Side-chain substitutions in a nanobody against a Streptomycetaceae antitoxin

The starting design is a 118-residue nanobody that sits across a mostly helical surface of its target, the bifunctional DNA-binding transcriptional regulator/antitoxin component of a YhaV-PrlF toxin-antitoxin module from Streptomycetaceae. Every structure and change in binding here is predicted, not measured.

Target sequence: MDGLPASVDHDILAHRSIAAIATIRETLGCTVHQAVDAYARRYEELRRDRPGDFRQELRGDRPKDFRPSPEE

Starting nanobody: DVQLVESGGGLVQPGGSLRLSCVASGFTISDHNMGWVRQAPGKGLEWVSEINSGGDIYYADSVKGRFAISRDNAKNTLYLQMNRLKPEDTAVYYCARGEGIPSGDFYAGQGTQVTVSS

In silico complex, binder last:
């Protein structure tokens, strides 16, 4: 019961690492390095305990950008 | 040497637009989760948008429909198009790299100031 919002787990499971780290940093009032460490520990816990809850990432079948470069 | 350099901020009136740029060096942006976070004066850090290494794009509810994240892999550059700007969008905007695959690394640039004021 570490006081982290449930949204951190949701973000981790959805592969939104920047969102998860930002929430941890703001919730705990910690350094970025501490937030990254907390993220990594929770990620490994979720991988071990709830591996089927991770969302499937798109594997290169859809746009990397919202649009291809407008002129390129 | 991982480096992220933001630019494109400025002073705009409400309803205006800005495009932020983030030039990355020391790594390939398409291999990582990239995104934008912001910090308003006297406030905490707020996540804005993220494009993960797999190409999925996400937005905070407060910016959906107004902001668009994109990247140009040939220029190794991340963008944030900001439209219909509001005074509450006033903040320092940071480009950030996080890992979509478990690495634990997180980098952010020095930030670019966006001020939306009448």
């Amino acid at each position: 019961m570490d006081g982290l919002p449930a949204s951190v787990d949701h973000d981790i499971l959805a592969h939104r690492s920047i969102a998860a780290i930002a929430t941890i940093r703001e919730t705990l009032g910690c350094t970025v390095h501490q937030a990254v460490d907390a993220y990594a520990r929770r990620y490994e816990e979720l991988r071990r305990d709830r591996p089927g809850d991770f969302r499937q990432e798109l594997r290169g079948d859809r746009p990397k950008d919202f649009r291809p470069s407008p002129e390129e | 040497d991982v480096q992220l350099v933001e630019s494109g901020g400025g002073l705009v009136q409400p309803g205006g637009s800005l495009r932020l740029s983030c030039v990355a060096s020391g790594f390939t942006i398409s291999d990582h989760n990239m995104g934008w976070v912001r910090q308003a004066p006297g406030k905490g850090l707020e996540w804005v948008s993220e494009i993960n290494s797999g190409g999925d794009i996400y937005y905070a509810d407060s910016v959906k429909g107004r902001f668009a994240i994109s990247r140009d892999n040939a220029k190794n550059t991340l963008y944030l198009q900001m439209n219909r700007l509001k005074p509450e969008d006033t903040a320092v905007y940071y480009c950030a790299r996080g890992e979509g695959i478990p690495s634990g690394d997180f980098y952010a640039g020095q930030g670019t100031q966006v001020t939306v004021s009448s």

Numbering is sequential along each chain, and residues belong to the binder unless marked as the target's. E50 in CDR2 hydrogen-bonds to the backbone of target S17, I18 and A19, while N33 in CDR1 bonds to target H15 and S17. W47, A96 and F106 gather around target I18, and L45 meets target E26. Each design is made from, and compared with, the best so far, called the reference.

1. S30R is predicted to have essentially no effect on binding. S30 in CDR1 has no lasting contact to lose, but the variant cannot be placed reliably, so what arginine does is uncertain. The starting design remains the reference.

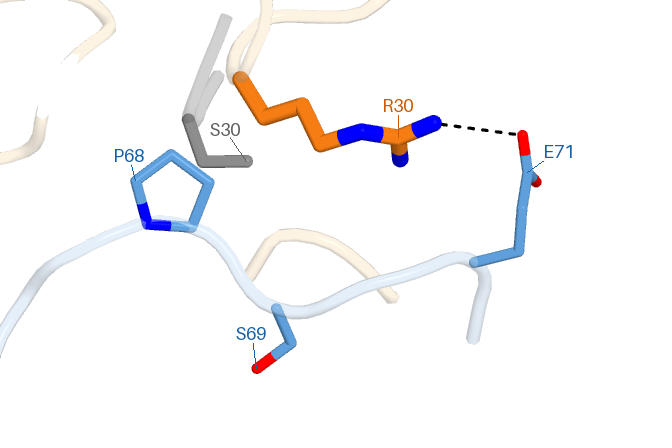
S30R with target P68, S69 and E71, showing the old side chain in gray, the new one in orange and target residues in blue. Here and below, any dashes link polar atoms that lie close in one sampled model; only those that persist from model to model count as bonds in the text.

2. The E99M/F106P variant is expected to bind less strongly than the reference. The E99 backbone bonds to target S17, and F106 covers target I18, I21 and V32. Removing the ring from this hydrophobic patch is a plausible cause, but the variant's pose is uncertain and the substitutions are not separated.

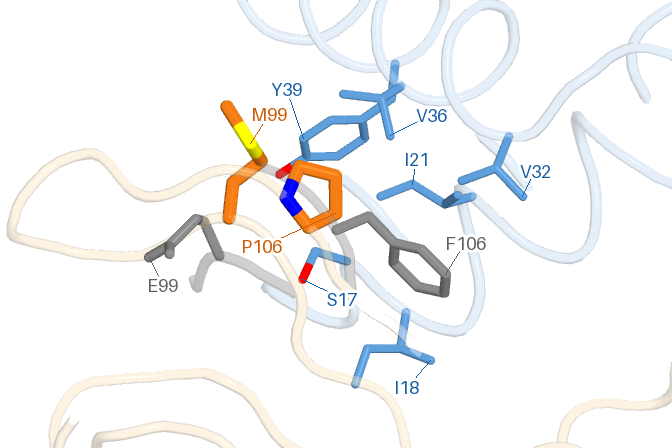
E99M/F106P laid onto the earlier pose, with target S17, I18, I21 and V32.

3. The computed effect of G54L on binding is positive. Glycine in CDR2 only grazes target L58, whereas leucine rests against target H15 and E57. The pose shifts: N52 replaces Y58 in bonding to the backbone of target A14, and D56 leaves target L58. The added packing probably helps, and this design becomes the reference.

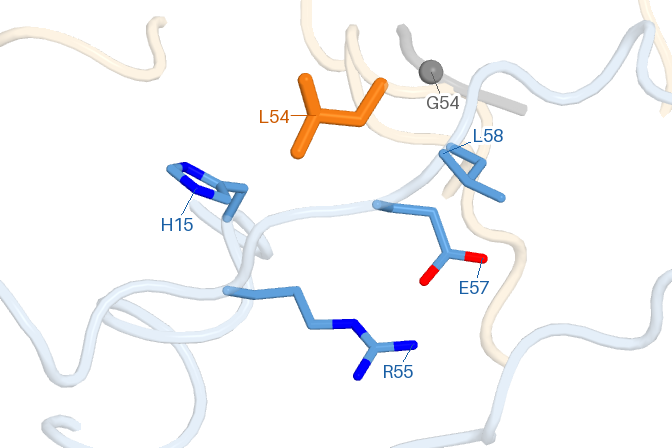
G54L with target H15, R55, E57 and L58.

4. E50H/L54Q seems, in the model, to hurt binding badly. It replaces both the carboxylate that holds the backbone of target S17 to A19 and the leucine against target H15 and E57. No dependable pose emerges, and either substitution could contribute.

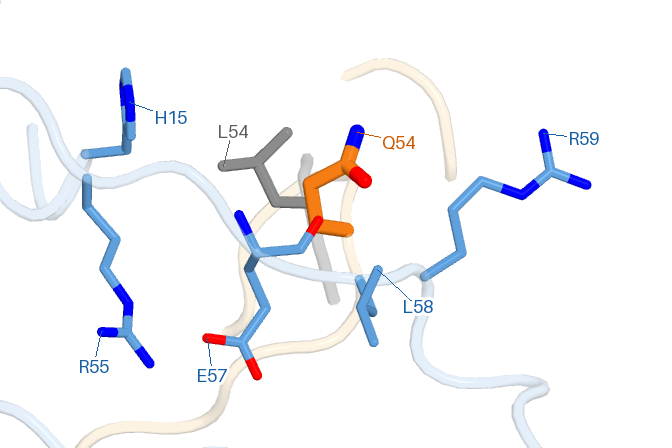
L54Q laid onto the earlier pose, with target H15, R55 and E57.

5. The prediction for G98R/I101Y is strongly unfavorable. G98 lightly touches target S17 and I18, and I101 brushes target Y43. Arginine may be too bulky so near the center of the interface, although an unresolved pose and a second substitution leave this open.

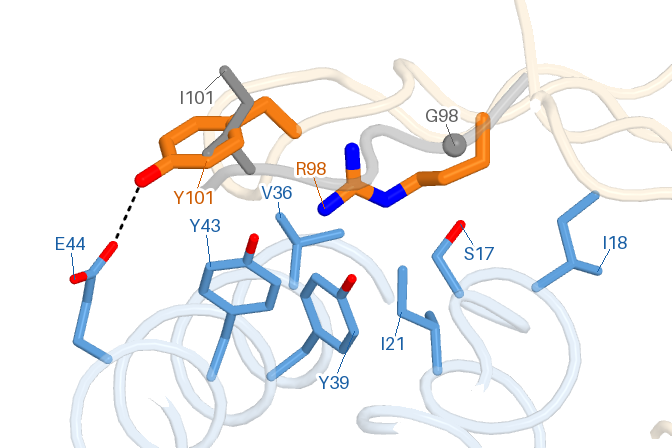
G98R/I101Y with target S17, I18, Y39 and Y43.

6. The E50D variant is predicted to bind more weakly than the reference. Aspartate gains a salt bridge with target R16 but loses the backbone bonds to target S17, I18 and A19, and N33 rearranges its own bonds. Backbone NH groups at the start of a helix suit a carboxylate, and aspartate, one methylene shorter, apparently cannot reach them.

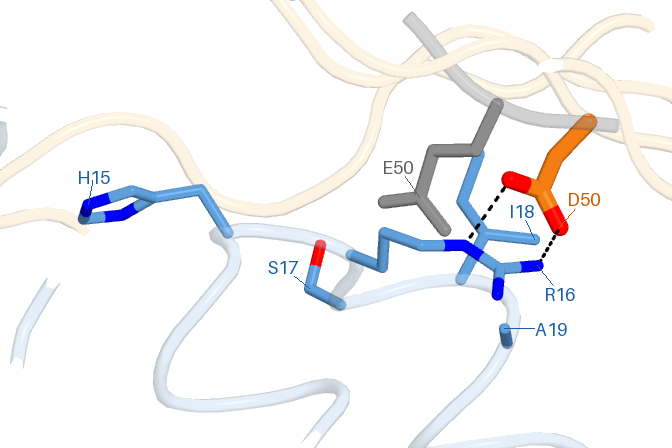
E50D with target R16, S17, I18 and A19.

7. The modelled effect of D56S/F106L is strongly negative. Serine removes a negative charge near target E57, which in principle relieves repulsion, while leucine replaces the ring lying over target I18, I21, V32 and V36. Poorer coverage of that patch may dominate, but the pair has no reliable pose to confirm it.

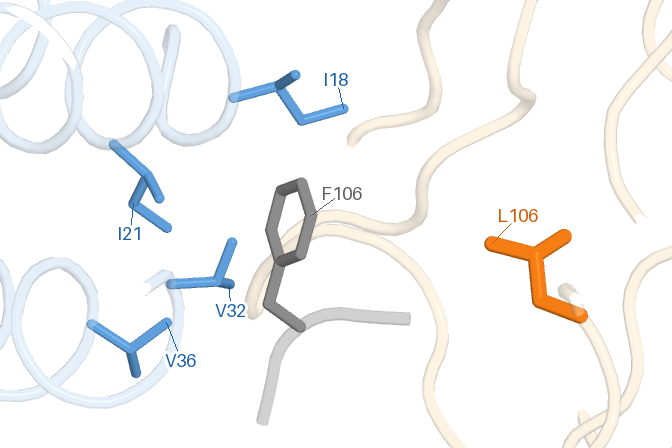
F106L laid onto the earlier pose, with target I18, I21, V32 and V36.

8. S30R/Y58S appears to help predicted binding. R30 gains only a glancing contact with target R62, and S58 gives up most of the tyrosine's packing against target R16, so the contacts do not explain the gain. S30R alone is neutral in design 1, which hints at Y58S, but the background differs. Both enter the reference.

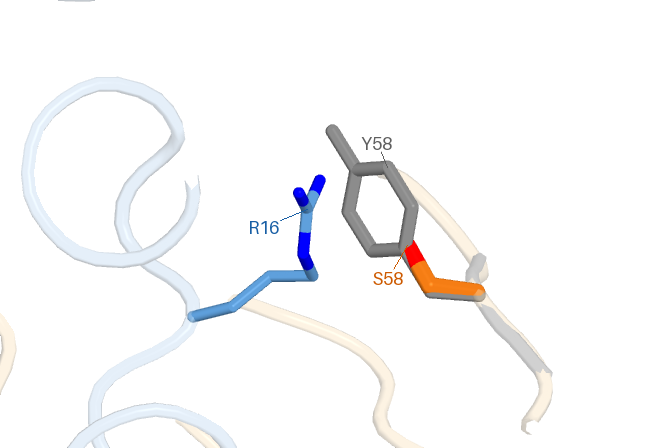
Y58S beside target R16, with the old binder laid onto the new pose.

9. For L54G, the predicted change in binding is unfavorable. Leucine by now lies against target R55 and E57, while glycine merely skims target E57 and R59. The pose moves, N52 loses its bond to target A14, L45 leaves target R25, and D56 approaches the like-charged target E57. This reversal supports the packing role inferred in design 3.

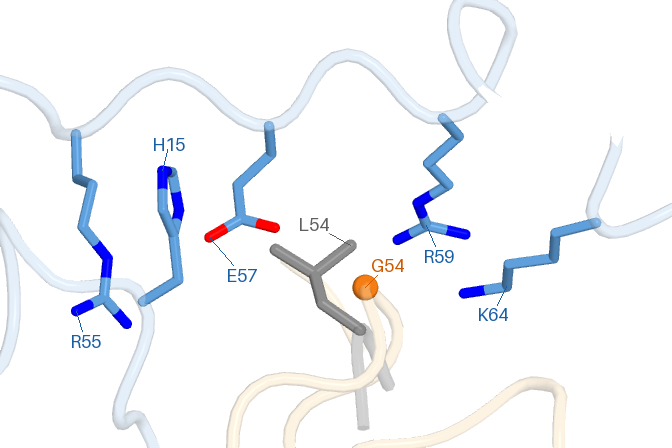
L54G with target R55, E57 and R59.

10. The E50A variant is expected to bind far less strongly than the reference, and its placement is uncertain. A methyl group cannot accept hydrogen bonds from the backbone of target S17 to A19. Together with E50D, this suggests that the site needs both the carboxylate and the reach of glutamate.

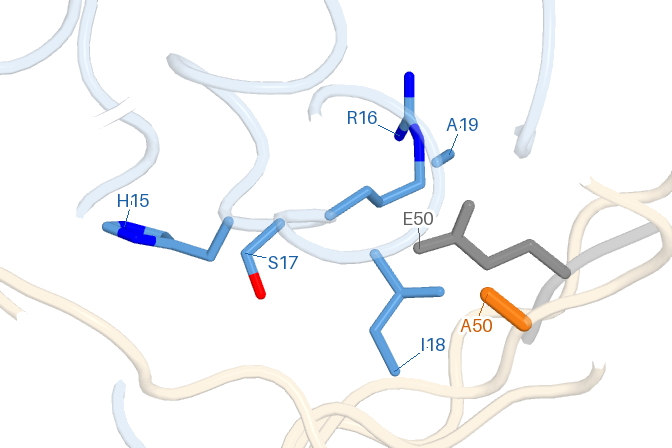
E50A with target R16, S17, I18 and A19.

11. D31G/G35W has a large negative effect on computed binding. D31 makes no persistent contact, while G35 sits just within reach of target I18. Tryptophan could block the space that this isoleucine occupies, though the pair yields no trustworthy pose and D31G may also matter.

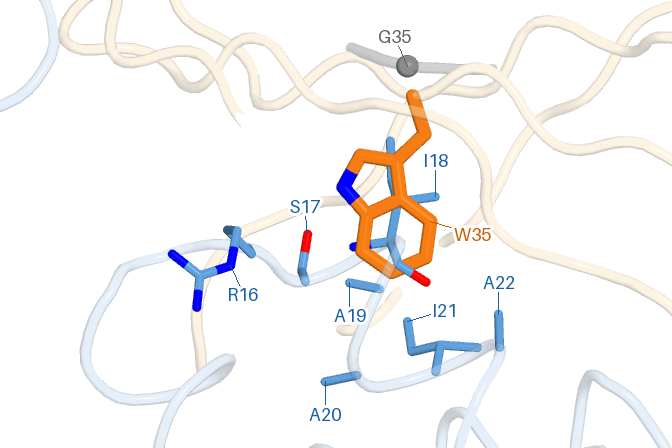
G35W laid onto the earlier pose, with target R16 through A22.

12. G98V seems to hurt binding in the prediction. Valine packs against target S17, I18 and I21, where glycine makes little contact, and S58 gains packing on target R16. However, the binder shifts, losing the bonds from N33 to target H15 and from N52 to target A14, along with the L45 contact on target R25. The local gain apparently costs more elsewhere.

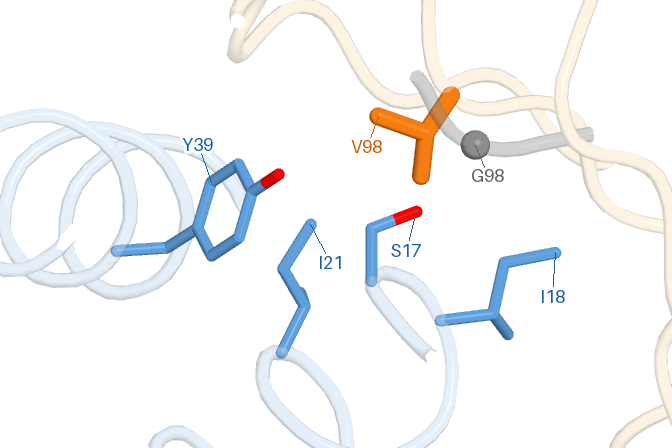
G98V with target S17, I18, I21 and Y39.

13. The prediction for I101G is favorable. Isoleucine hardly meets target Y43, whereas the glycine backbone hydrogen-bonds to target Y39. Glycine's flexibility may let the loop adopt the shape this bond requires. I101G joins the reference.

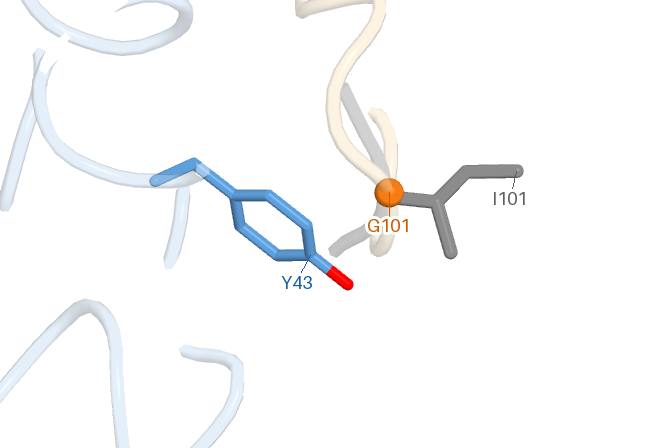
I101G with target Y43.

14. The P102W/S103V variant is modelled as binding less strongly than the reference. Proline rests on target Y43, and tryptophan extends that contact to target E44. Position 103 has no steady contact either way. The contacts do not account for the loss, though proline's rigidity may help to shape the loop.

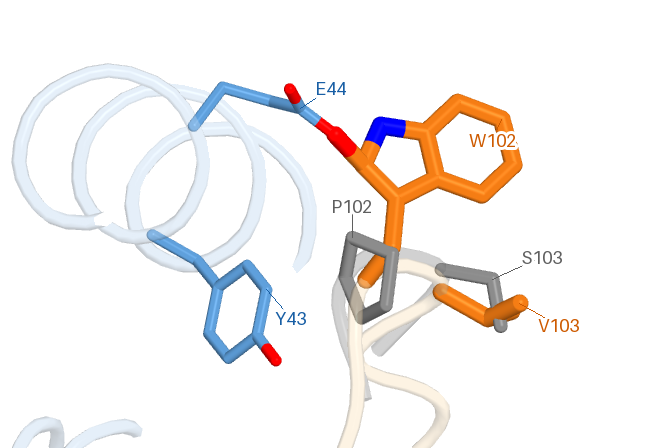
P102W/S103V with target Y43 and E44.

15. The expected effect of S53R is about neutral. The S53 backbone bonds to target R62, and the arginine variant keeps no stable contact here, suggesting that this bond contributes little. The reference retains serine.

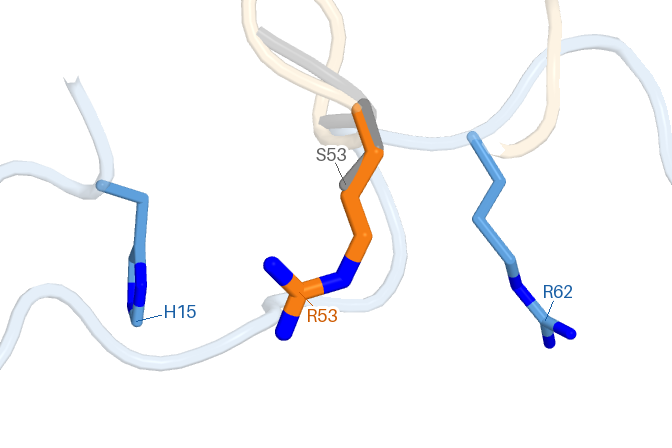
S53R with target H15 and R62.

16. H32Y/G100N seems to help modelled binding. Position 32 has no lasting contact before or after. G100 lightly touches target H15, S17, Y39 and Y43, while asparagine settles against target H15. That makes G100N the likelier contributor, although it is not tested alone. Both are carried forward.

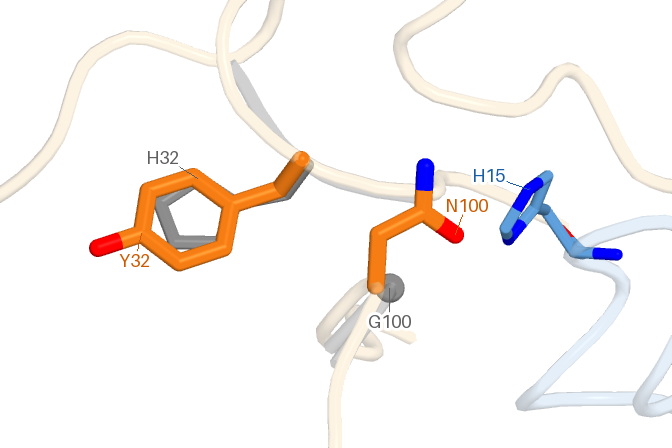
H32Y/G100N with target H15.

17. R30S/L54G is predicted to be unfavorable for binding. Serine loses a faint contact with target P63, and glycine trades packing on target R55 and E57 for slight contact with target L58 and R59. As the pose shifts, N33 gains packing on target I18, but N52 again loses its bond to target A14. The resemblance to design 9 points to L54G, and the reference stands.

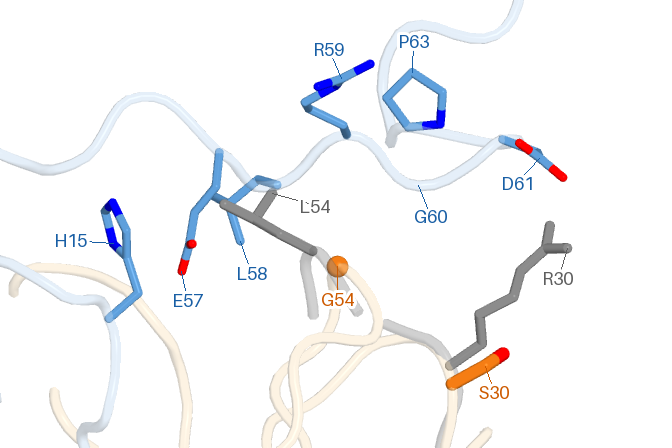
R30S/L54G with target E57, L58, R59 and P63.

The best overall is design 16, which carries S30R/H32Y/G54L/Y58S/G100N/I101G. Its interface is modelled with confidence, and it is predicted to bind far better than the starting design.

Final sequence: DVQLVESGGGLVQPGGSLRLSCVASGFTIRDYNMGWVRQAPGKGLEWVSEINSLGDISYADSVKGRFAISRDNAKNTLYLQMNRLKPEDTAVYYCARGENGPSGDFYAGQGTQVTVSS

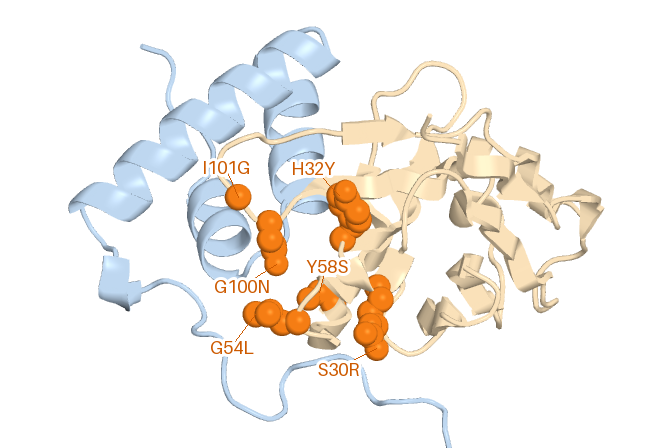
The final complex, with the target in pale blue, the binder in pale orange and side chains that differ from the start as orange spheres.

The predictions favor a binder anchored on the helix that begins at target S17. They call for glutamate at position 50 to bond to its backbone, supported by N33, and for hydrophobic W47, A96 and F106 around target I18. Further out, they favor leucine at 54 against target R55 and E57, which goes with a bond from N52 to target A14. The best design also pairs D56 with target R55 in a salt bridge. Glycine suits position 101, where the backbone reaches target Y39, flanked by N100 on target H15 and P102 on target Y43 and E44.

The predictions disfavor shortening E50, returning position 54 to glycine and enlarging G98. On the weaker evidence of paired substitutions, they also discourage adding bulk at G35 and replacing P102 or F106. Extra packing appears useful where it leaves the central hydrogen bonds intact.